# Side-chain variants of a minibinder against Drosophila short-chain dehydrogenase/reductase 3

The binder covers a largely hydrophobic surface of Drosophila short-chain dehydrogenase/reductase 3, formed by helices and loops toward the C-terminal end of the sequence shown. It is a 92-residue minibinder that meets this surface with two helices.

Target sequence: MFVIIHSFFSLQVTGAAHGLGRAIALELAKQGCHIAIADINLEGAEETVRQITEAYPVRSRAYKVDAASYSELSELKSNILRDLGPVTILINNAAILLLDNPMDPDPKDIQRIVDVNFTSHFWTKKLFLPQMKQLNKGHIVNISSCTSVLPFPYNSAYCATKFGVTGHMRALRLELAFEKCHNIHVCTVLPWFLRTNNEVCDLNEMIKFSDFYPLISGAGAARRIVKGILNNEREVFLPDFLCLLYRLLYLFPLSWQEKVFVLFSRKHIQMMVKVRS

Starting binder: GLDEYINRKTHELVDYVASILLRIRKHLKDPEKGQEFFAKLIFIAFFFFAKAYKIRQGDDEDENLKKFKKLLKKTKKEVKKTEKEVDEAIAQ

The two are predicted to dock like this:
């Protein structure tokens, strides 16, 4: 399995020292990619660079950036080009997972989650896609969520952003096909809840998502995503069976789907109502 | 290998469940019973996937295969029981 990759970009808003973005970066470095780590948490990004350069003979550099800031992303593009070269693989992983008050969120927090989870993907596309077209080589990978097809109550802002990511990527794929850009690939990743995020693990201790399906390991998720990139897959569900489940559900009237989603979410809803009161 | 076997048998089970669901959609006149059968079959499939995933995490491939075959047999029996209830409801 051999891929000539010059550079790529990964973005994490949470800035956790661990996480899916780090795991993807390590796996792509294993494939021989030079890695730009872009994150609002520079210390965590530098740790990821350290792990990459200790393990693999590739170049890597950390950059502090707020994914919601077009001007910071524009500066990032110039800095990556100078330090590492043109970006041929773009990974949009930055996300806000939870709001402080999910039953009655502050308007600024609603705006922030939209800006980070959704709008930022348009900024990175605007900045990096033109060069990919010029090179006739590129891969854009956007981390969506299973909640973009299987929504939960009291999570509507997050679900809306992830529906938007999935919809954006589906439309972008059609545009690239219409323009006959056959060597530019786009991949949407729709993961179940991951073990690598402390917020999800803390929530799982309270709500027990793992009673329904185990949390997904970051390393396993990263390997599956990189396999999807190498195979030019359009949509990667983690786990793969979620694709079968959602397609089966969508064959039926919306009211039937909603009954399943409400029943599936019953324990979660009860816990959220309890916390609010 | 084992993973290929599990994937193949899982797709066969999903096809079976889907055939029942399509008959519910096409022939069952009572929408409340239809929604109940739909939810039941979806949960059966979901919990089968979850249990199959847990079995794959085991270290002993022969024991994993034994556990999976037992799970598959139990799940098929449950689906067949539900199918019979669906067919009876359609006949009414």
């Amino acid at each position: 399995m051999f891929v000539i990759i010059h550079s790529f970009f990964s973005l994490q808003v949470t800035g956790a020292a661990h996480g899916l973005g780090r795991a993807i970066a390590l796996e792509l470095a294993k494939q021989g990619c030079h890695i730009a780590i872009a994150d609002i948490n520079l210390e965590g990004a530098e740790e990821t660079v350290r792990q990459i350069t200790e393990a693999y003979p590739v170049r890597s550099r950390a950059y502090k950036v707020d994914a919601a800031s077009y001007s910071e992303l524009s500066e990032l593009k110039s800095n990556i080009l100078r330090d590492l070269g043109p970006v041929t693989i773009l990974i949009n992983n930055a996300a806000i997972l939870l709001l402080d008050n999910p039953m009655d969120p502050d308007p600024k927090d609603i705006q922030r989650i939209v800006d980070v989870n959704f709008t930022s993907h348009f900024w990175t596309k605007k900045l990096f896609l033109p060069q990919m077209k010029q090179l006739n080589k590129g891969h854009i990978v956007n981390i969506s969520s299973c909640t973009s097809v299987l929504p939960f109550p009291y999570n509507s802002a997050y679900c809306a952003t992830k529906f938007g990511v999935t919809g954006h990527m589906r439309a972008l794929r059609l545009e690239l096909a219409f323009e006959k850009c056959h060597n530019i690939h786009v991949c949407t990743v729709l993961p179940w809840f991951l073990r690598t995020n402390n917020e999800v693990c803390d929530l799982n201790e309270m709500i027990k998502f793992s009673d329904f399906y185990p949390l997904i390991s970051g390393a396993g998720a990263a390997r599956r995503i990189v396999k999807g990139i190498l195979n030019n897959e359009r949509e990667v569900f983690l786990p793969d069976f979620l694709c079968l489940l959602y397609r089966l559900l969508y064959l039926f009237p919306l009211s039937w789907q909603e009954k399943v989603f409400v029943l599936f979410s019953r324990k979660h809803i009860q816990m959220m109502v309890k916390v609010r009161s | 290998g084992l993973d290929e076997y599990i994937n193949r048998k899982t797709h066969e089970l999903v096809d079976y469940v889907a055939s029942i669901l399509l008959r519910i959609r096409k022939h069952l006149k009572d929408p409340e019973k239809g929604q109940e059968f739909f939810a039941k079959l979806i949960f059966i499939a979901f919990f089968f996937f979850a249990k199959a995933y847990k079995i794959r995490q085991g270290d002993d491939e022969d024991e994993n295969l034994k556990k999976f075959k037992k799970l598959l047999k139990k799940t098929k029996k449950e689906v067949k029981k539900t199918e019979k209830e669906v067919d009876e409801a359609i006949a009414q």

All structures and effects on binding described here come from computation rather than experiment. Each variant mutates the incumbent, the best binder so far, and is compared with it.

## Leu22 to Phe and Phe38 to Asn

Binder Leu22, on the first helix, grazes target Phe252, while Phe38, on the second, nestles among target Leu249, Phe252, Trp256 and Val260. Mutating them to Phe and Asn is predicted to be very harmful. The complex cannot be modelled reliably. A polar amide probably suits this greasy patch poorly, although the two effects are not separated.

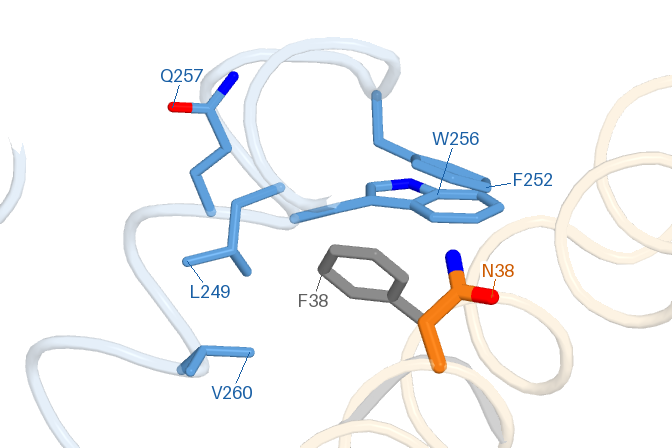
Phe38 to Asn, overlaid on the earlier pose, with the old side chain gray, the new one orange, and target residues including Phe252 and Trp256 blue. These views use one predicted model apiece and draw its polar contacts as dashes; the text counts only contacts that most of the models share.

## Gln35 to Asn

Binder Gln35 rests against target Trp256. Shortening it to Asn is predicted to be harmful. No dependable pose emerges, but since the amide is retained, lost reach is a plausible cause.

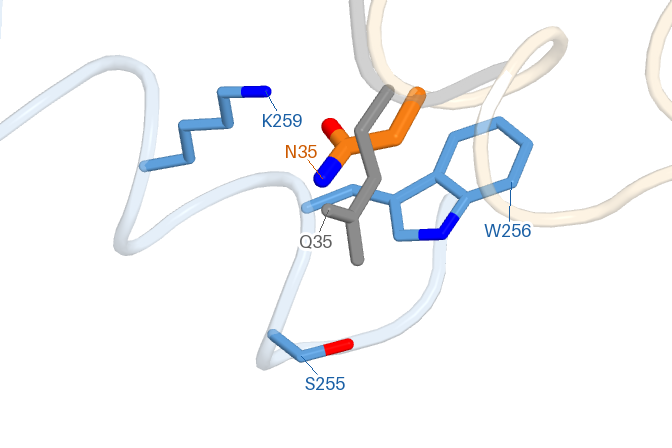
Gln35 to Asn beside target Ser255, Trp256 and Lys259.

## Phe43 to Val

Val replaces binder Phe43, which lies against target Leu263 and Phe264. The predicted effect is harmful. The binder's placement becomes uncertain, perhaps because a short, branched side chain cannot reach these partners.

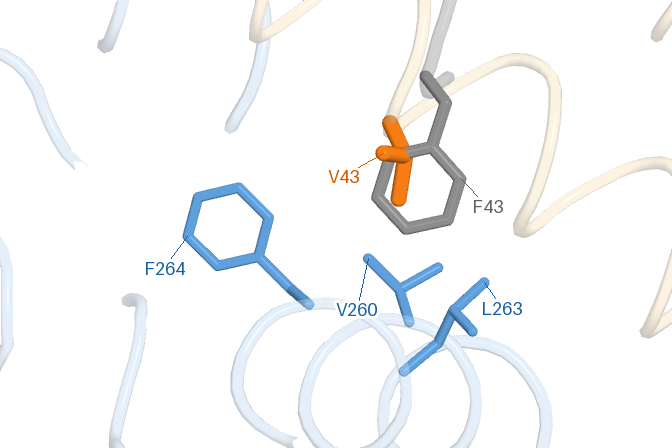
Phe43 to Val near target Val260, Leu263 and Phe264.

## Phe38 to Trp

Binder Phe38, in the patch around target Phe252 and Trp256, is enlarged to Trp. This is predicted to be severely harmful, and it yields no trustworthy pose. The site seems to select for size and shape as well as aromatic character.

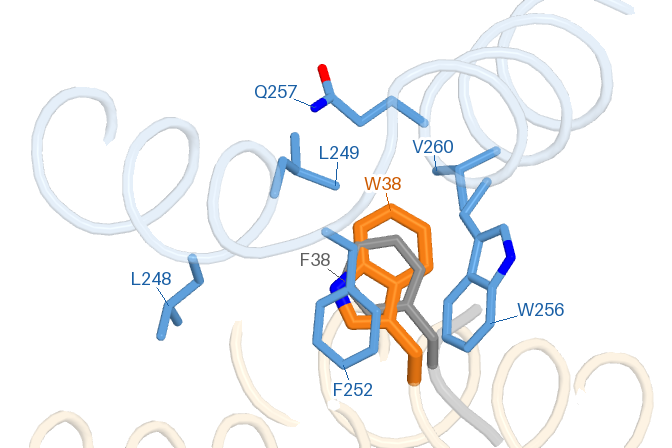
Phe38 to Trp among target Leu249, Phe252, Trp256 and Val260.

## Arg25 to Trp and Phe46 to Ile

Binder Arg25 hydrogen-bonds to the backbone of target Leu251 and leans on Phe252; binder Phe46 meets target Phe212, Tyr213, Phe241 and Phe264. Substituting Trp and Ile is predicted to be very harmful. With no reliable structure, the lost hydrogen bond, the lost phenyl ring or both could be responsible.

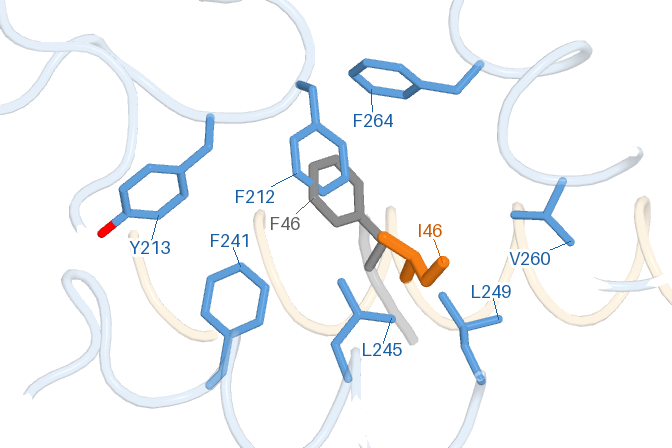
Phe46 to Ile amid target Phe212, Tyr213, Phe241 and Phe264.

## Tyr53 to Met

Binder Tyr53 touches the target loop at Tyr213 and Pro214. Met is predicted to be harmless, leaving the ranking about level, so the starting design remains the incumbent. The new side chain contacts target Pro214 and Ile216; the first helix gains contacts, while binder Phe47 leaves target Phe212. These shifts may offset one another.

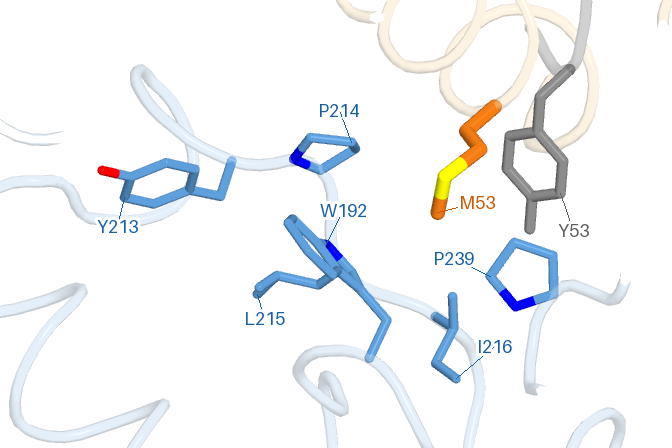
Tyr53 to Met beside target Tyr213, Pro214 and Ile216.

## Lys54 to Asn

Binder Lys54 only brushes target Pro214. Its mutation to Asn is predicted to be helpful and is carried forward. Asn54 hydrogen-bonds to the backbone of target Ser210 and Tyr213, suggesting that a compact amide matches this exposed main chain better than a long, flexible amine.

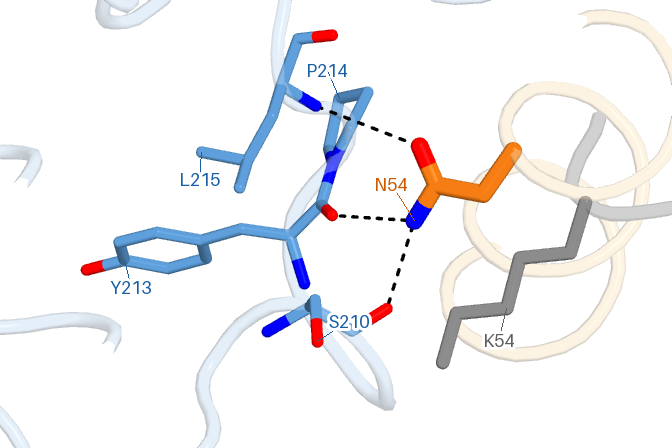
Lys54 to Asn near target Ser210, Tyr213 and Pro214.

## Phe49 to Met

Met replaces binder Phe49, which sits against target Phe241. The change is predicted to be helpful and joins Asn54 in the incumbent. Met49 keeps the same partner, while binder Phe47 gains target Lys267 and binder Tyr53 gains target Phe241. A flexible hydrophobic chain may let its neighbours settle more closely.

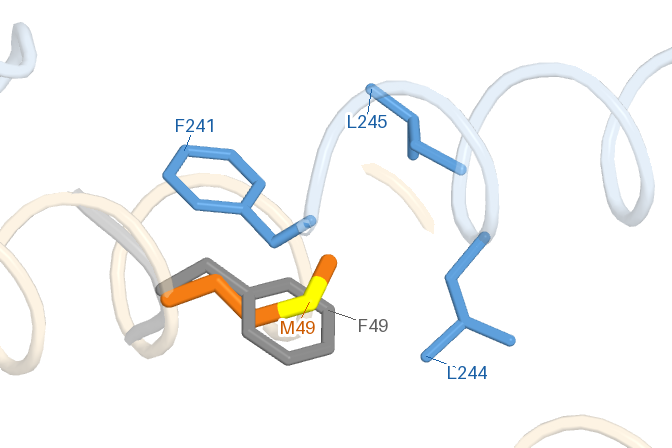
Phe49 to Met with target Phe241, Leu244 and Leu245.

## Ala39 to Leu

Binder Ala39 makes only glancing contact with target Val260 and Leu263. Enlarging it to Leu is predicted to be harmful. Leu39 engages both and target Lys259, but contacts elsewhere vanish, including the bond from binder Asn54 to target Tyr213. The added bulk may wedge the surfaces apart.

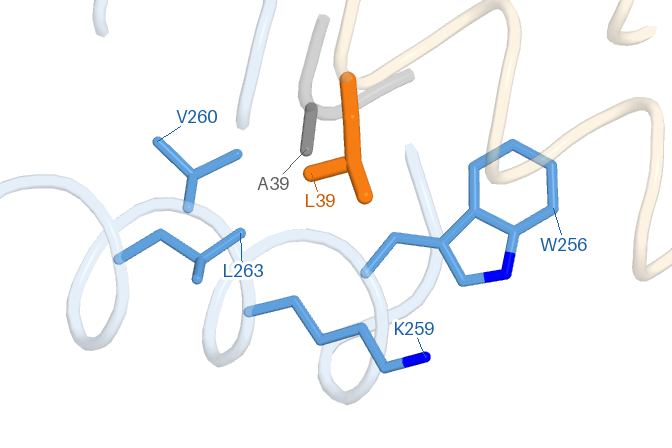
Ala39 to Leu facing target Lys259, Val260 and Leu263.

## Phe38 to Asn and Tyr53 to Glu

Binder Phe38 occupies the patch by target Trp256, and binder Tyr53 now contacts target Pro214, Ile216, Pro239 and Phe241. Introducing Asn and Glu is predicted to be strongly harmful. No convincing pose results, plausibly because both mutations bring polar groups to nonpolar surfaces.

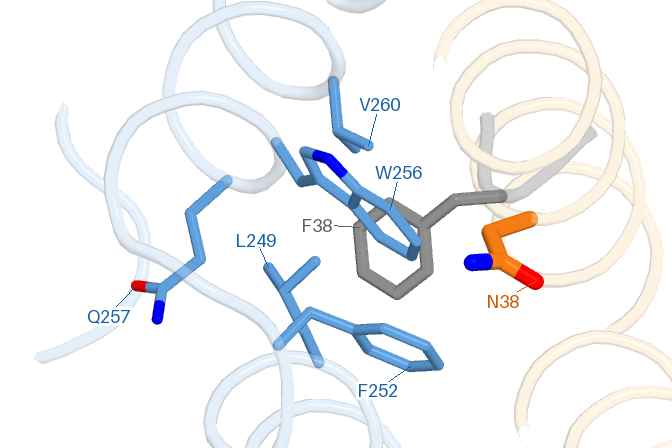
Phe38 to Asn among target Leu249, Phe252, Trp256 and Val260.

## Gln35 to Phe and Phe43 to Asp

Binder Gln35, next to target Trp256, becomes Phe, and binder Phe43, against target Leu263 and Phe264, becomes Asp. The pair is predicted to be very harmful. Phe35 spreads over target Trp256, Lys259 and Val260, but Asp43 finds no lasting partner. Given the earlier Val result, losing the Phe43 ring probably contributes.

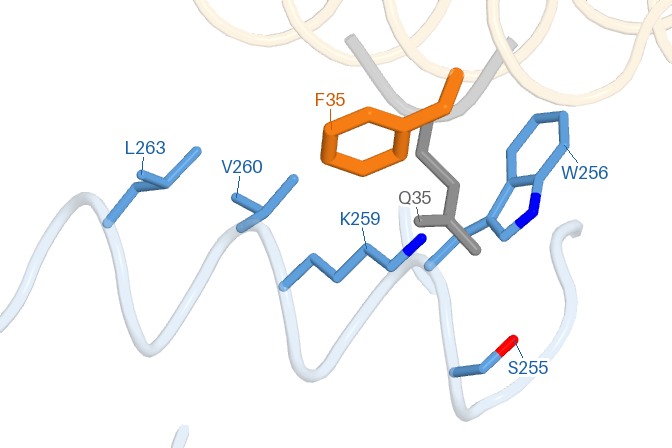
Gln35 to Phe beside target Trp256, Lys259 and Val260.

## Leu22 to Ala

Binder Leu22, which skims target Phe252, is trimmed to Ala. The mutation is predicted to be harmless but brings no clear gain, and the incumbent stands. Ala22 makes no consistent contact, so this position appears peripheral.

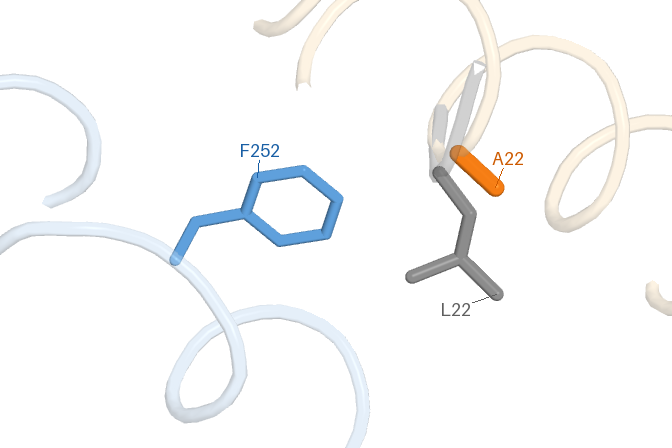
Leu22 to Ala near target Phe252.

## Ala50 to Leu and Asn54 to Ala

Binder Ala50 abuts target Tyr213 and Pro214, while binder Asn54 now bonds to the backbone of target Ser210, Tyr213 and Leu215. Changing them to Leu and Ala is predicted to be severely harmful. Leu50 reaches target Trp192, Pro214 and Phe241, whereas Ala54 disengages. Lost hydrogen bonds, crowding or both could explain the decline.

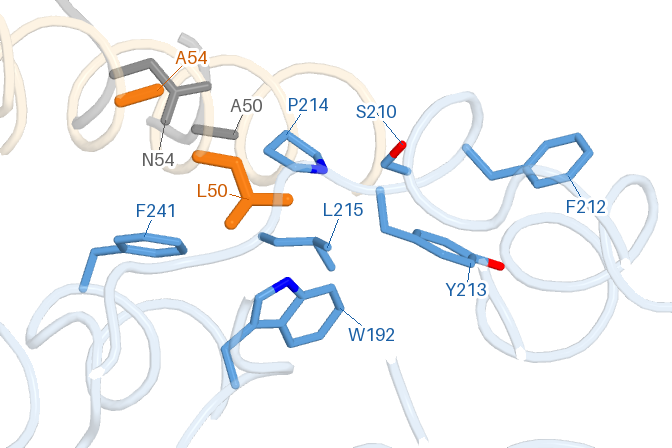
Ala50 to Leu and Asn54 to Ala near target Trp192, Ser210, Tyr213 and Pro214.

## Phe47 to Leu and Tyr53 to Ile

Binder Phe47 touches target Phe212 and Lys267; binder Tyr53 spans the surface around target Pro214 and Pro239. Exchanging these rings for Leu and Ile is predicted to be very harmful. Leu47 retains only target Phe212 and Ile53 only Pro239, and neighbouring binder residues lose target Tyr213. The smaller side chains seem to support this region less well.

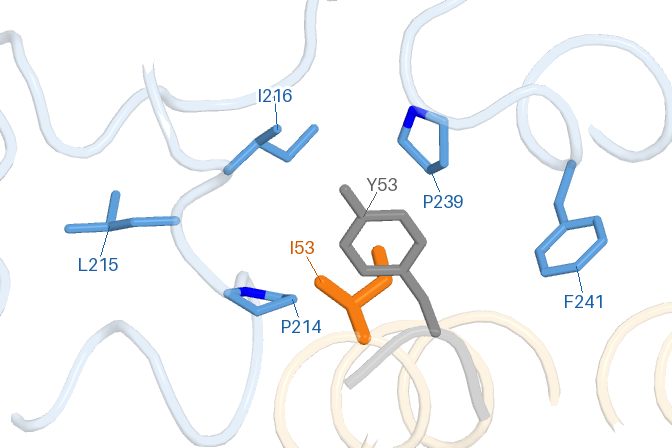
Tyr53 to Ile with target Pro214, Ile216, Pro239 and Phe241.

## Tyr53 to His

His replaces binder Tyr53 against target Pro214, Ile216, Pro239 and Phe241. The predicted effect is harmful. His53 gains a hydrogen bond to target Tyr213 but gives up Pro214 and Ile216. Since Met reaches both and is tolerated in an earlier background, nonpolar coverage may matter more than the extra bond.

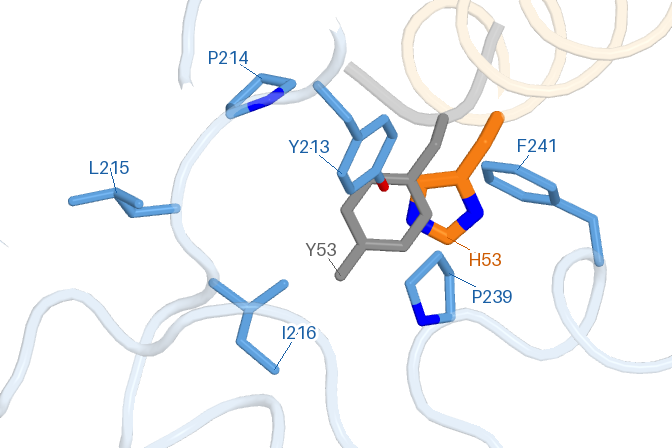
Tyr53 to His beside target Tyr213, Pro239 and Phe241.

## Ala18 to Glu and Phe46 to Tyr

Binder Ala18 lightly contacts target Leu248, and binder Phe46 now lies among target Trp192, Tyr213, Phe241, Leu245 and Phe264. Mutating them to Glu and Tyr is predicted to be helpful, giving a new incumbent. Glu18 rests on target Leu248 and, along with binder Asp15, forms a salt bridge to target Arg247. Tyr46 hydrogen-bonds to the backbone of target Phe212 while retaining Phe241, Leu245 and Phe264. These gains apparently outweigh losses such as the bond from Asn54 to target Tyr213, though neither mutation can be credited alone.

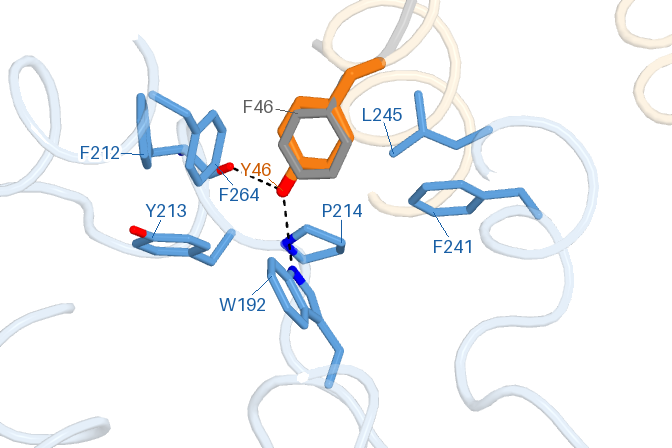
Phe46 to Tyr among target Phe212, Phe241, Leu245 and Phe264.

## The resulting design and the target's preferences

The best design carries Glu18, Tyr46, Met49 and Asn54. Its interface is confidently modelled, and its predicted binding is far better than that of the start.

Final binder: GLDEYINRKTHELVDYVESILLRIRKHLKDPEKGQEFFAKLIFIAYFFMAKAYNIRQGDDEDENLKKFKKLLKKTKKEVKKTEKEVDEAIAQ

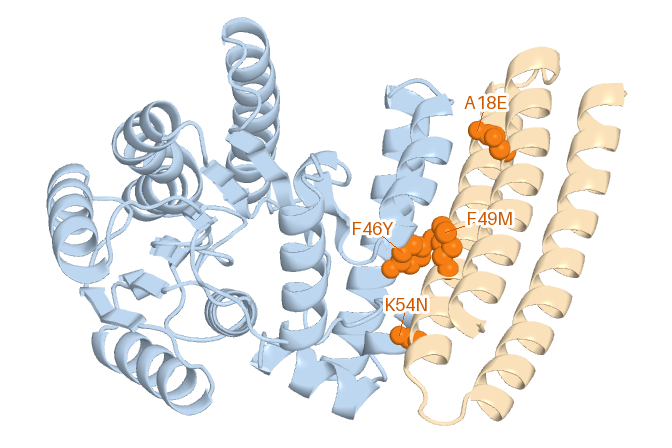
The final complex, with the target pale blue, the binder pale orange and side chains differing from the start as orange spheres.

The predictions favor a hydrophobic core on the binder's second helix: Phe38 and Phe43, supported by Ile42 and by Leu21 and Ile24 from the first helix. They prefer Gln to Asn at position 35, a small residue at 39, flexible Met at 49 and broad nonpolar reach at 53. Paired mutations less firmly support Arg25, Ala50 and aromatic rings at 46 and 47.

Polar groups are favored where the target offers a partner, with Asn54 and Tyr46 meeting its backbone and Asp15 and Glu18 facing its Arg247. The predictions discourage enlarging Phe38 or Ala39, shrinking Phe43 and, on the evidence of paired mutations, placing short polar or charged side chains against the hydrophobic patches.